Interviewer: The target is a DUF4143 domain-containing protein from an unclassified Sulfolobus, possibly just one domain of it.

Target sequence: MRDIQSKWKRFILFFLNNFSFSVKALDVSPKKVYVTDNGFTKIFGKISRGILLETLVAQFLYKLALRERFQLFYWHENEEVDFILVKDNVVQPIQVAYEINNEETLEREIKGIKLFLNKLNSDQYRDKFIIETPQIIVYRGEEKKIENMKIITAKKFFLESLHETR

Starting minibinder: MDLKERLKKAIEEDDEEEFAEVLSEATAQLFEYAEKAVKSNSKEDKKKFSEILDLILESMIAWAQ

The two are predicted to dock like this:
């Protein structure tokens, strides 16, 4: 039996809420949307390589969150962090870039993480959260550790995340 | 016909339905091979996972152009 509306609903979209440091936050921020099926990426017009990689990472994290029972958010105020993974009081920021090939690009890619961490370390939120090492996922570039952050390839990130599944 | 040939043909012929279908199949295989590679810890399975990831991303890039 065919059901075009059911098929469309299953295939189309999932949403992330903006991360809030407070349980009382009234979240009027837009939801961030991703396609569940990569065949629909053309619907969104011209898409950068970074957004294509981000979409693959979002799909992976969404499936992983269901399996590992963590929550998945984005974070946006003046800057943005692509993903915030939350389980209990443990928080991990994750950024996605197609590649990082110089120091200027590196600083732009990590600026959102730095602002997020500065807010977590403020007097209001200090000691409420445990921060796991932030990760910057790249498709091309060197893997390295910088400023208590880890640059990791998407290939390695996917395999390492599944390896720790119990 | 394997996934690479199907994706290449769909792109050449501007066949949106075939591209969507094959890309969806490739994405499902990507996550299956990631799990298989972790379980087996074999270089062969990790290579297959890596090749499928490359294929998917490069095909999405080519299609978006």
């Amino acid at each position: 039996m065919r059901d075009i509306q059911s098929k469309w609903k299953r295939f189309i979209l999932f949403f992330l809420n903006n991360f809030s440091f407070s349980v009382k936050a009234l979240d009027v921020s837009p939801k961030k949307v991703y396609v569940t099926d990569n065949g629909f990426t053309k619907i969104f017009g011209k898409i950068s390589r970074g957004i294509l990689l981000e979409t693959l990472v979002a799909q992976f994290l969404y499936k992983l969150a269901l399996r590992e029972r963590f929550q998945l958010f984005y974070w946006h105020e003046n800057e943005e962090v692509d993903f915030i993974l939350v389980k209990d009081n443990v928080v991990q920021p994750i950024q996605v870039a197609y590649e990082i090939n110089n120091e200027e690009t590196l600083e732009r890619e990590i600026k959102g993480i730095k602002l997020f961490l500065n807010k977590l370390n403020s007097d209001q939120y200090r000691d409420k959260f445990i921060i796991e090492t932030p990760q910057i996922i790249v498709y091309r570039g060197e893997e390295k550790k910088i400023e208590n952050m880890k640059i990791i390839t998407a290939k390695k990130f996917f395999l390492e995340s599944l390896h720790e599944t119990r | 016909m394997d996934l690479k040939e199907r994706l290449k043909k769909a792109i050449e012929e501007d066949d949106e339905e075939e591209f969507a279908e094959v890309l969806s199949e490739a994405t499902a295989q990507l996550f299956e091979y990631a799990e298989k590679a972790v379980k087996s810890n074999s270089k062969e399975d990790k290579k297959k996972f890596s090749e499928i990831l490359d294929l998917i991303l490069e095909s999405m890039i080519a299609w978006a152009q």

Designer: All structures and binding effects here are predicted by computation rather than measured.

Interviewer: Trial 1 mutates the binder with Asp14→Glu and Phe49→Asp. Asp14 is a loop residue with no stable contact, while Phe49, in helix 3, rests against the target's Lys155, Phe158 and Leu159. What happens?

Designer: The pair is predicted to be strongly deleterious. The binder shifts, and Asp49 hydrogen-bonds to the target's His163 instead. A small carboxylate probably cannot replace a ring on that greasy patch.

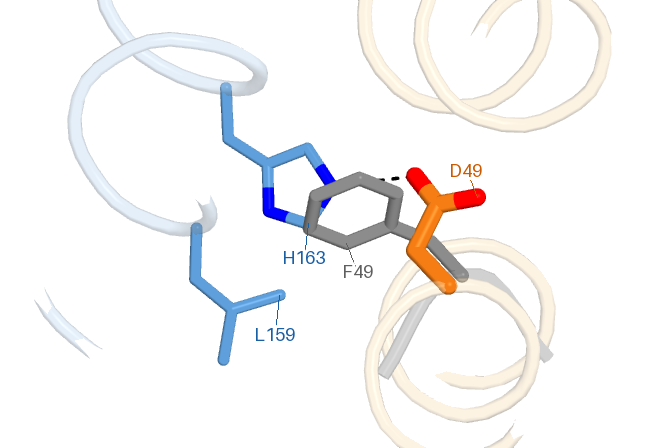
Phe49→Asp near the target's Leu159 and His163, with the old binder laid onto the new pose, the old side chain gray, the new one orange and target residues blue. Only one of the repeated predictions is pictured each time, with dashes for its possible hydrogen bonds; the text follows the consensus of the predictions, so the two can differ.

Interviewer: Trial 2 combines Asp14→Thr, Phe49→Glu and Ala20→Gln. Ala20, in helix 2, touches the target's Gly39.

Designer: It ranks far worse, with no reliable placement on the target. Charge at position 49 is again a suspect, though a larger residue 20 might also crowd the interface.

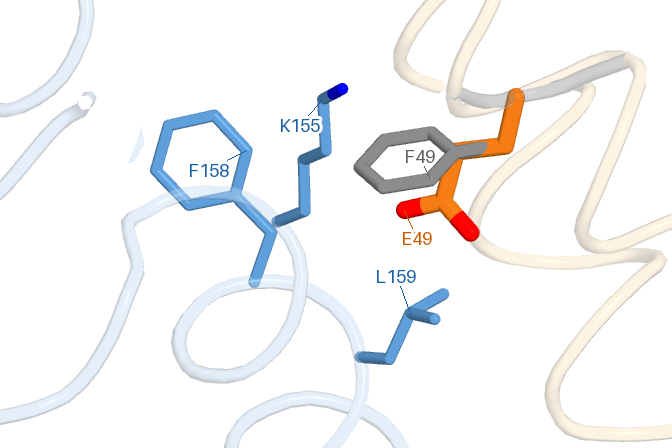
Phe49→Glu, laid onto the earlier pose, with the target's Lys155, Phe158 and Leu159.

Interviewer: What about Leu30→Tyr and Leu53→Ala in trial 3? The binder's Leu30 grazes the target's Phe158, and its Leu53 packs against both Lys155 and Phe158.

Designer: Affinity is expected to fall sharply, and the binding mode becomes uncertain. Alanine may leave a cavity, or tyrosine may be too bulky.

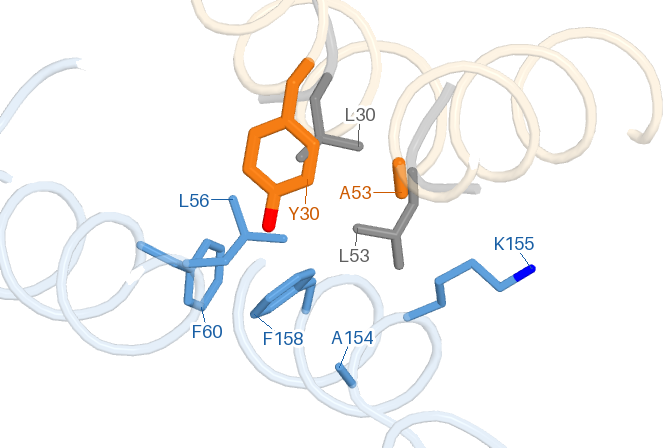
Leu53→Ala and Leu30→Tyr with the target's Leu56, Phe60, Lys155 and Phe158.

Interviewer: Trial 4 makes Phe31→Ser and Glu58→Gln. Phe31 lies against the target's Gln59, Phe60 and Lys63, and Glu58 brushes its Tyr139 and Arg140.

Designer: This variant is predicted to bind worse. Ser31 holds no lasting contact and Gln58 stays peripheral, so losing the ring's packing is the likelier cause.

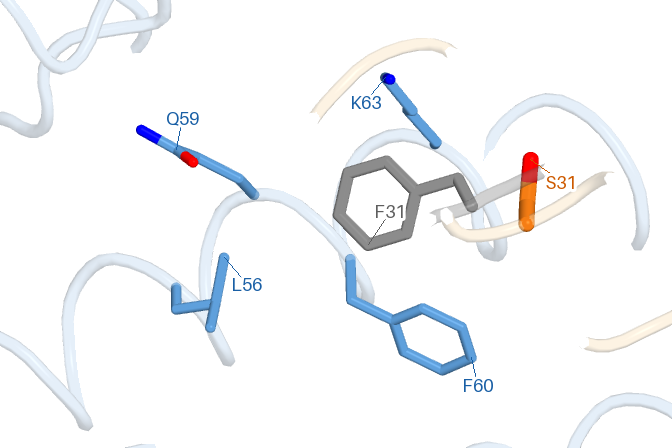
Phe31→Ser with the target's Gln59, Phe60 and Lys63.

Interviewer: Trial 5 pairs Phe49→Leu, at the target's Phe158 patch, with Trp63→Phe. Trp63 leans on the target's Lys42.

Designer: Together they are computed to be very unfavorable, and no dependable pose emerges. Hydrophobicity alone may not suffice at position 49, although the mutations aren't separated.

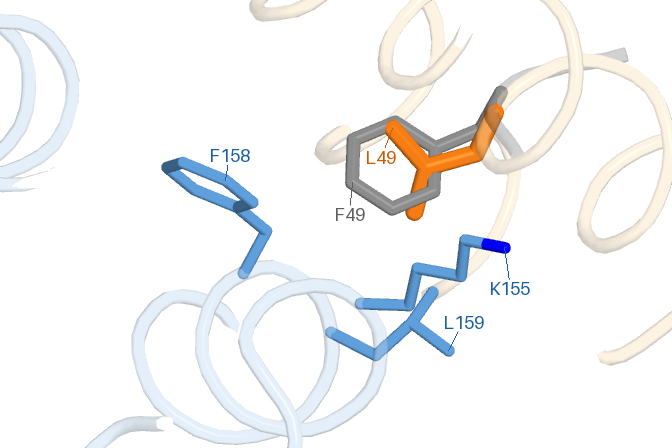
Phe49→Leu with the target's Lys155, Phe158 and Leu159.

Interviewer: Trial 6 has Val38→Tyr, Ser50→Glu and Leu53→Tyr. Val38 meets the target's Leu159, Leu162 and His163, Ser50 hydrogen-bonds to its Lys155, and Leu53 sits against Lys155 and Phe158.

Designer: It ranks much worse. Tyr53 reaches more of the target, but Tyr38 keeps only His163, Glu50 lacks the hydrogen bond, and the binder's Asp54 loses its bond to the target's Tyr139. The larger side chains may disturb a close fit.

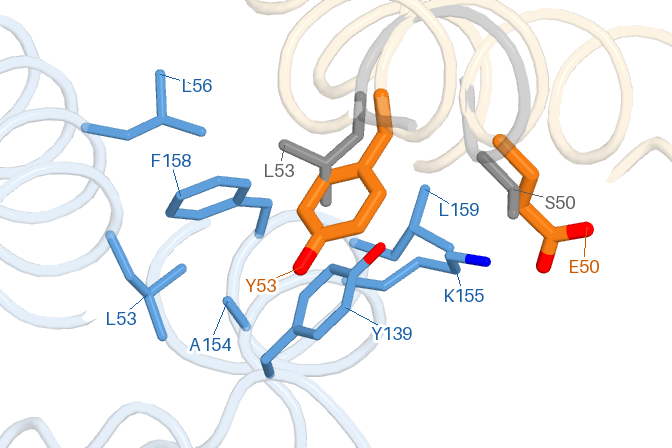
Leu53→Tyr and Ser50→Glu with the target's Leu56, Tyr139, Lys155 and Phe158.

Interviewer: How about Phe31→Trp and Phe49→Met in trial 7? These rings meet the target around Phe60 and Phe158, respectively.

Designer: They are predicted to be highly deleterious. Trp31 trades the target's Gln59 for Phe158, while Met49 retains only Leu159. A flexible chain probably covers that patch less well than a flat ring.

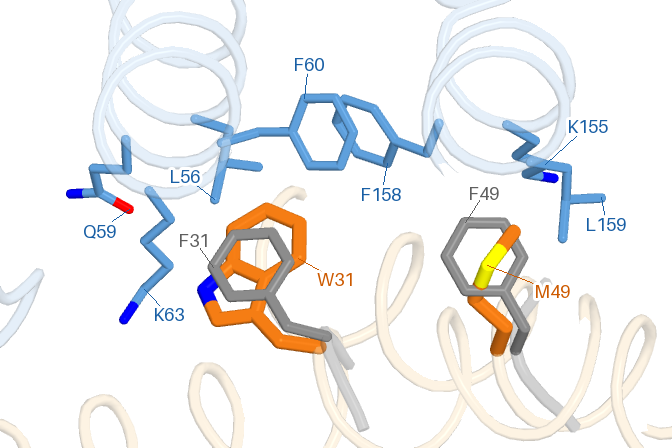
Phe31→Trp and Phe49→Met with the target's Phe60, Lys63, Phe158 and Leu159.

Interviewer: Trial 8 makes Thr27→Leu and Glu35→Ile in helix 2. Thr27 hydrogen-bonds to the target's Asn38, while Glu35 forms a salt bridge with its Arg67 and touches Leu162.

Designer: The pair is expected to enhance affinity, and this design becomes the current lead. Leu27 packs against the target's Thr36 and Gln59, with a backbone hydrogen bond to Lys63. Ile35 lies against Arg67 and Leu162. Nonpolar packing seems to outweigh the lost polar bonds, though neither mutation can be credited alone.

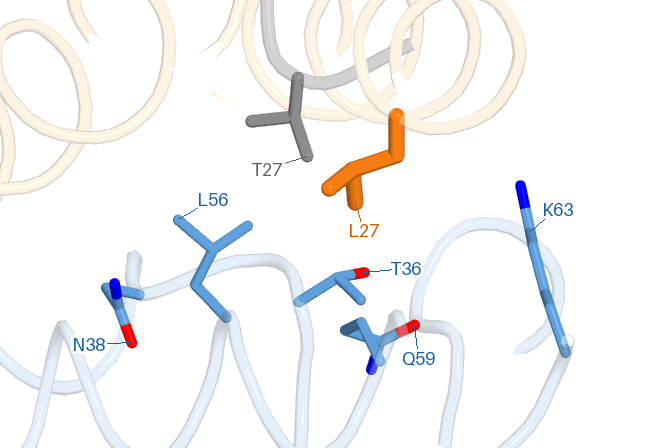
Thr27→Leu with the target's Thr36, Asn38, Gln59 and Lys63.

Interviewer: Trial 9 adds Ala28→Tyr, Val38→Phe and Leu57→Pro. Ala28 skims the target's Lys63, Val38 sits by its Leu159, Leu162 and His163, and Leu57 contacts its Leu52, Leu53 and Tyr139.

Designer: That ranks far below the current lead, without a trustworthy pose. Proline likely disrupts helix 3, and the added rings may not fit.

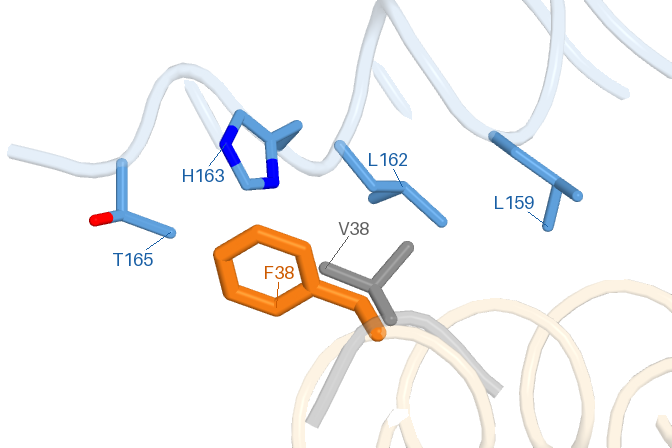
Val38→Phe, laid onto the earlier pose, with the target's Leu159, Leu162 and His163.

Interviewer: Trial 10 tries Asp14→Glu with Ala37→Thr. Asp14 now forms a salt bridge with the target's Lys42, and Ala37 just reaches its Leu159.

Designer: The combination is predicted to be neutral, so the current lead stays. Glu14 loses the bridge, while Thr37 packs against Leu159. These effects may be small or may cancel. This also points toward Phe49→Asp as the trouble in trial 1.

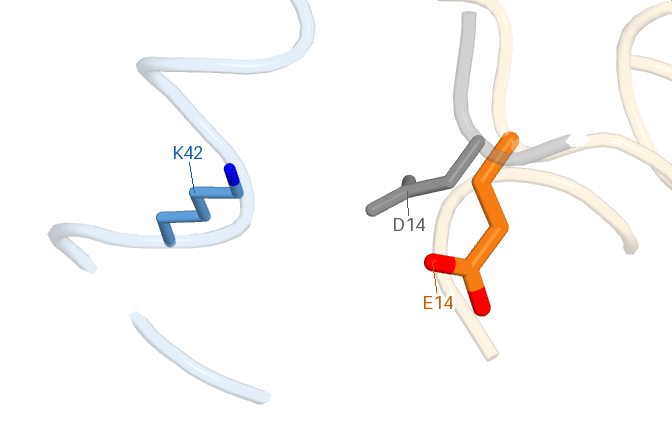
Asp14→Glu with the target's Lys42.

Interviewer: Trial 11 makes Lys48→Arg and Glu58→His in helix 3. Neither residue has a persistent target contact in the current lead.

Designer: It is predicted to bind better, and both mutations carry forward. Arg48 stays off the target, but His58 hydrogen-bonds to the target's Tyr139. That bond is a plausible reason, since histidine's ring nitrogens suit a tyrosine hydroxyl.

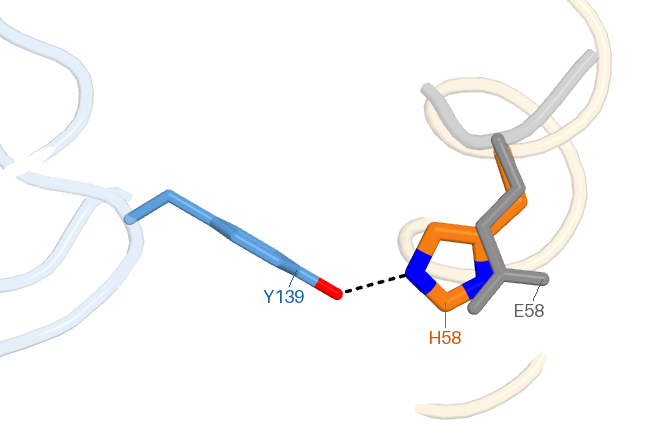
Glu58→His with the target's Tyr139.

Interviewer: And Ile35→Phe with Leu57→Ala in trial 12? Ile35 contacts the target's Arg67 and Leu162, and Leu57 covers its Leu52, Leu53 and Tyr139.

Designer: A large reduction in affinity is expected, and the docking is unreliable. Alanine suits a helix, so here the problem may be lost hydrophobic bulk at position 57, or crowding at 35.

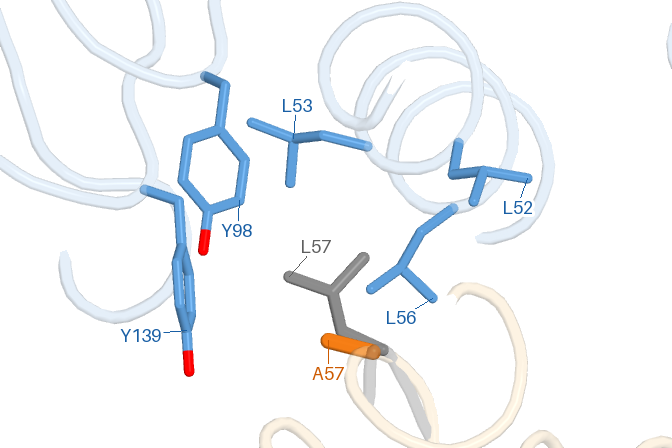
Leu57→Ala, laid onto the earlier pose, with the target's Leu52, Leu53 and Tyr139.

Interviewer: Trial 13 combines Ala28→Asp, Lys43→Gln and Trp63→Phe. Ala28 lightly touches the target's Lys63, Lys43 has no stable contact, and Trp63 now rests on the target's Asn38.

Designer: The set is computed to be favorable, giving a new current lead. Asp28 forms a salt bridge with Lys63, which may explain the gain, as Gln43 stays clear and Phe63 only brushes Asn38. With Phe63 tolerated here, Phe49→Leu looks more responsible for trial 5.

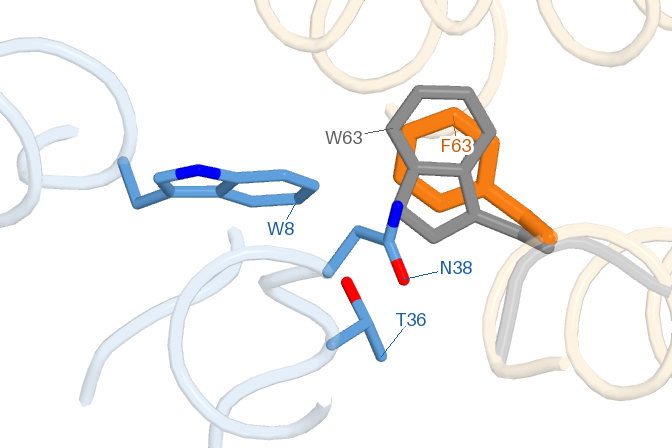
Trp63→Phe with the target's Trp8, Thr36 and Asn38.

Interviewer: Trial 14 makes Asp54→Ile and Phe63→Gln. Asp54 hydrogen-bonds to the target's Tyr139 and forms a salt bridge with its Lys155, while Phe63 has that light contact with Asn38.

Designer: It ranks far worse. Gln63 gains a backbone hydrogen bond with the target's Lys42, but Ile54 can make neither polar interaction, and the binder's Ser50 loses its bond to Lys155. This spot probably needs a polar partner.

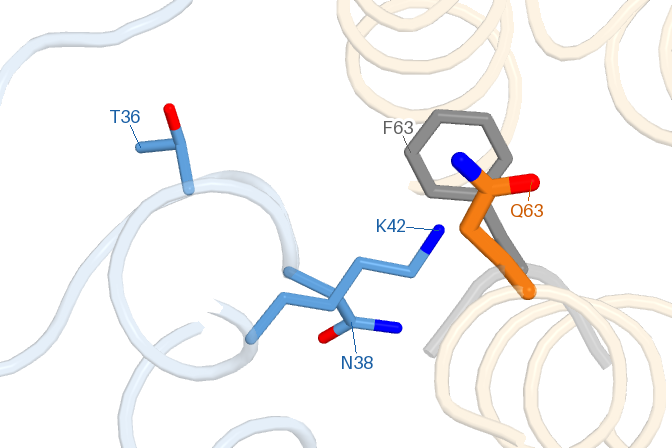
Phe63→Gln with the target's Thr36, Asn38 and Lys42.

Interviewer: Trial 15 brings Glu16→Asp, Phe49→Met and Asp54→Gln. Glu16 sits near the target's like-charged Asp37, Phe49 is on the Phe158 patch, and Asp54 links Tyr139 and Lys155.

Designer: This one is predicted to bind much worse. Asp16 leaves the like charges close, Met49 misses Phe158, and Gln54 only grazes Tyr139. Polarity without charge may be insufficient at position 54, but the lost ring could also account for the drop.

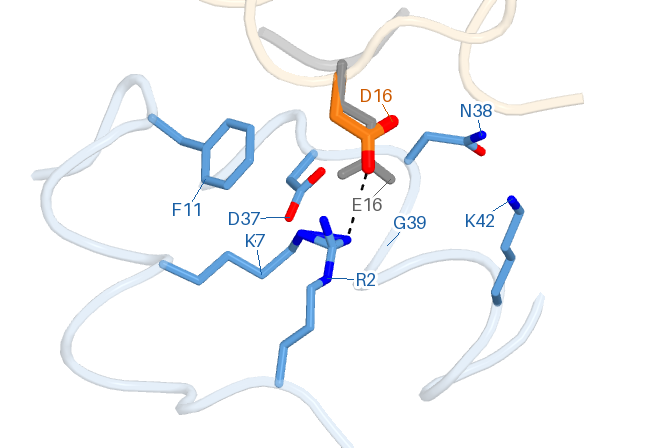
Glu16→Asp with the target's Lys7, Asp37 and Lys42.

Interviewer: What of Phe19→Arg, Leu27→Ile and Ser50→His in trial 16? Phe19 has no regular target contact, Leu27 meets the target's Gln59, and Ser50 bonds to its Lys155.

Designer: They are computed to be strongly unfavorable, leaving the pose unresolved. Histidine may fit poorly in serine's place, isoleucine branches differently from leucine, and arginine could unsettle the binder's fold. The causes can't be separated.

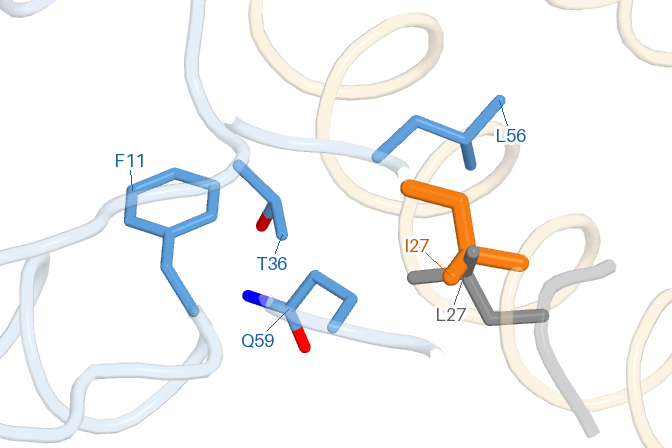
Leu27→Ile with the target's Thr36, Leu56 and Gln59.

Interviewer: Trial 17 has Asp14→Asn, Ala20→Ser and Leu27→Ser. Asp14 pairs with the target's Lys42, Ala20 no longer holds a contact, and Leu27 packs against Gln59.

Designer: These are expected to reduce affinity. The binder shifts, Asn14 loses the bridge, and Ser20 touches the target's Gly39. Ser27 hydrogen-bonds to Asn38 as threonine did, which again seems a poor substitute for leucine's packing.

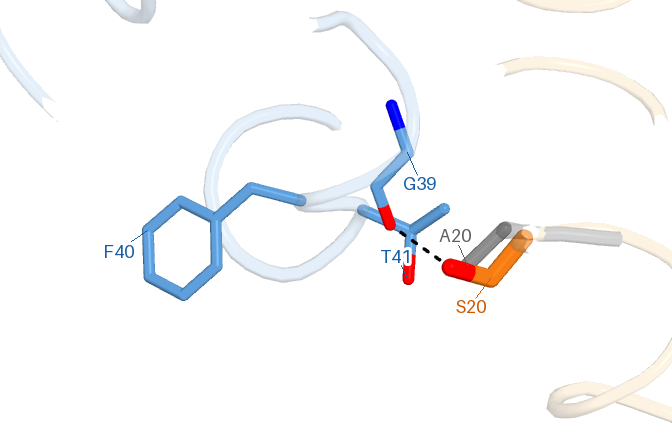
Ala20→Ser with the target's Gly39, Phe40 and Thr41, the old binder laid onto the new pose.

Interviewer: Trial 18 pairs Ala34→Gly with Ser50→His. Ala34 sits against the target's Phe60, and Ser50 has its hydrogen bond to Lys155.

Designer: The result ranks much worse. Gly34 loses Phe60, His50 touches Lys155 without the bond, and neighboring packing thins. Glycine may loosen helix 2, and each replacement of Ser50 has accompanied a large predicted loss.

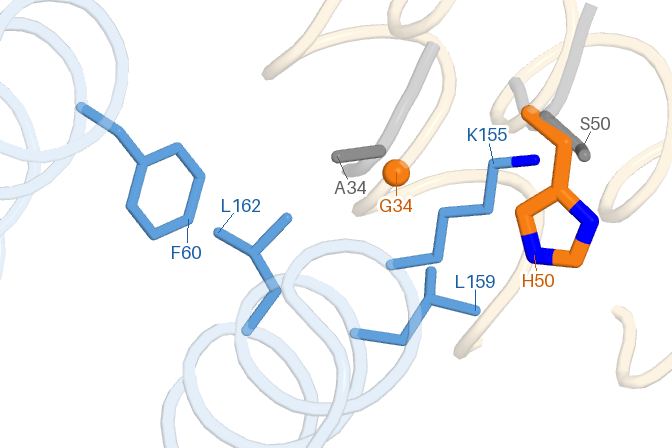
Ala34→Gly and Ser50→His with the target's Phe60, Lys155, Leu159 and Leu162.

Interviewer: Trial 19 makes Glu17→Tyr and Phe19→Met. Neither residue steadily touches the target in the current lead.

Designer: The pair is predicted to be strongly deleterious. Tyr17 reaches the target's Lys7 and Met19 stays away, while the binder's Ile35 and Ile56 lose contact with the target's Arg67 and Leu56, respectively. The contacts don't readily explain so large a drop; Phe19 may support the binder's fold.

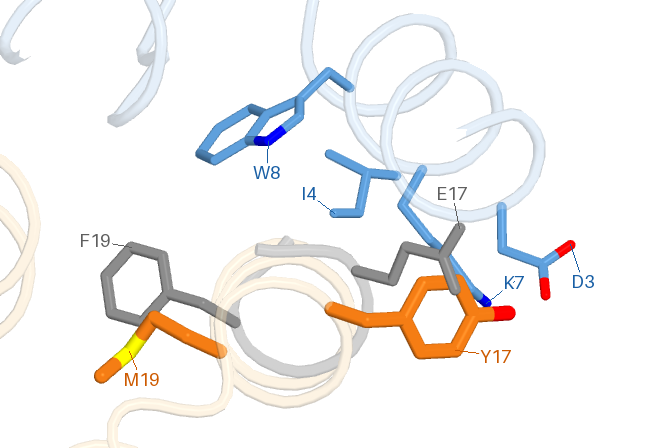
Glu17→Tyr and Phe19→Met with the target's Asp3, Ile4, Lys7 and Trp8.

Interviewer: Which design comes out best overall?

Designer: The one from trial 13, which ranks far better than the start and has a confidently predicted interface. It carries Thr27→Leu, Ala28→Asp, Glu35→Ile, Lys43→Gln, Lys48→Arg, Glu58→His and Trp63→Phe.

Its sequence: MDLKERLKKAIEEDDEEEFAEVLSEALDQLFEYAIKAVKSNSQEDKKRFSEILDLILHSMIAFAQ

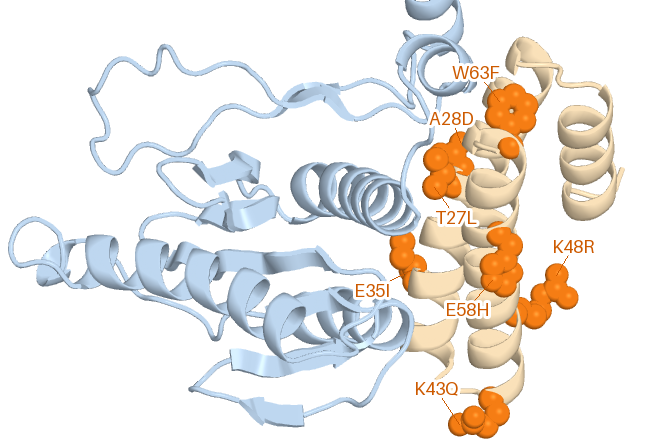
The final complex, with the target pale blue, the binder pale orange and side chains that differ from the start as orange spheres.

Interviewer: So what does this target want from a binder?

Designer: The predictions favor two helices with well-fitted hydrophobic faces, though every trial changes several residues, so single-position preferences are inferences. On helix 3, they favor Phe49 and Leu53 against the target's Lys155 and Phe158, and Leu57 against its Leu52, Leu53 and Tyr139. On helix 2, they favor Leu27 by the target's Gln59, Phe31 and Ala34 on Phe60, and compact aliphatic Ile35 and Val38 by Leu162.

Around that core, they favor specific polar partners: small Ser50 and acidic Asp54 for the target's Lys155, Asp54 and His58 for Tyr139, and Asp28 for Lys63.

They disfavor replacing Phe49, even with another hydrophobic residue, shrinking Phe31, Leu53 or Leu57, and removing the charge at 54. They also argue against bulkier rings at 30, 31, 35, 38, 50 or 53, proline or glycine within the helices, and replacing Phe19, even though it makes no steady target contact.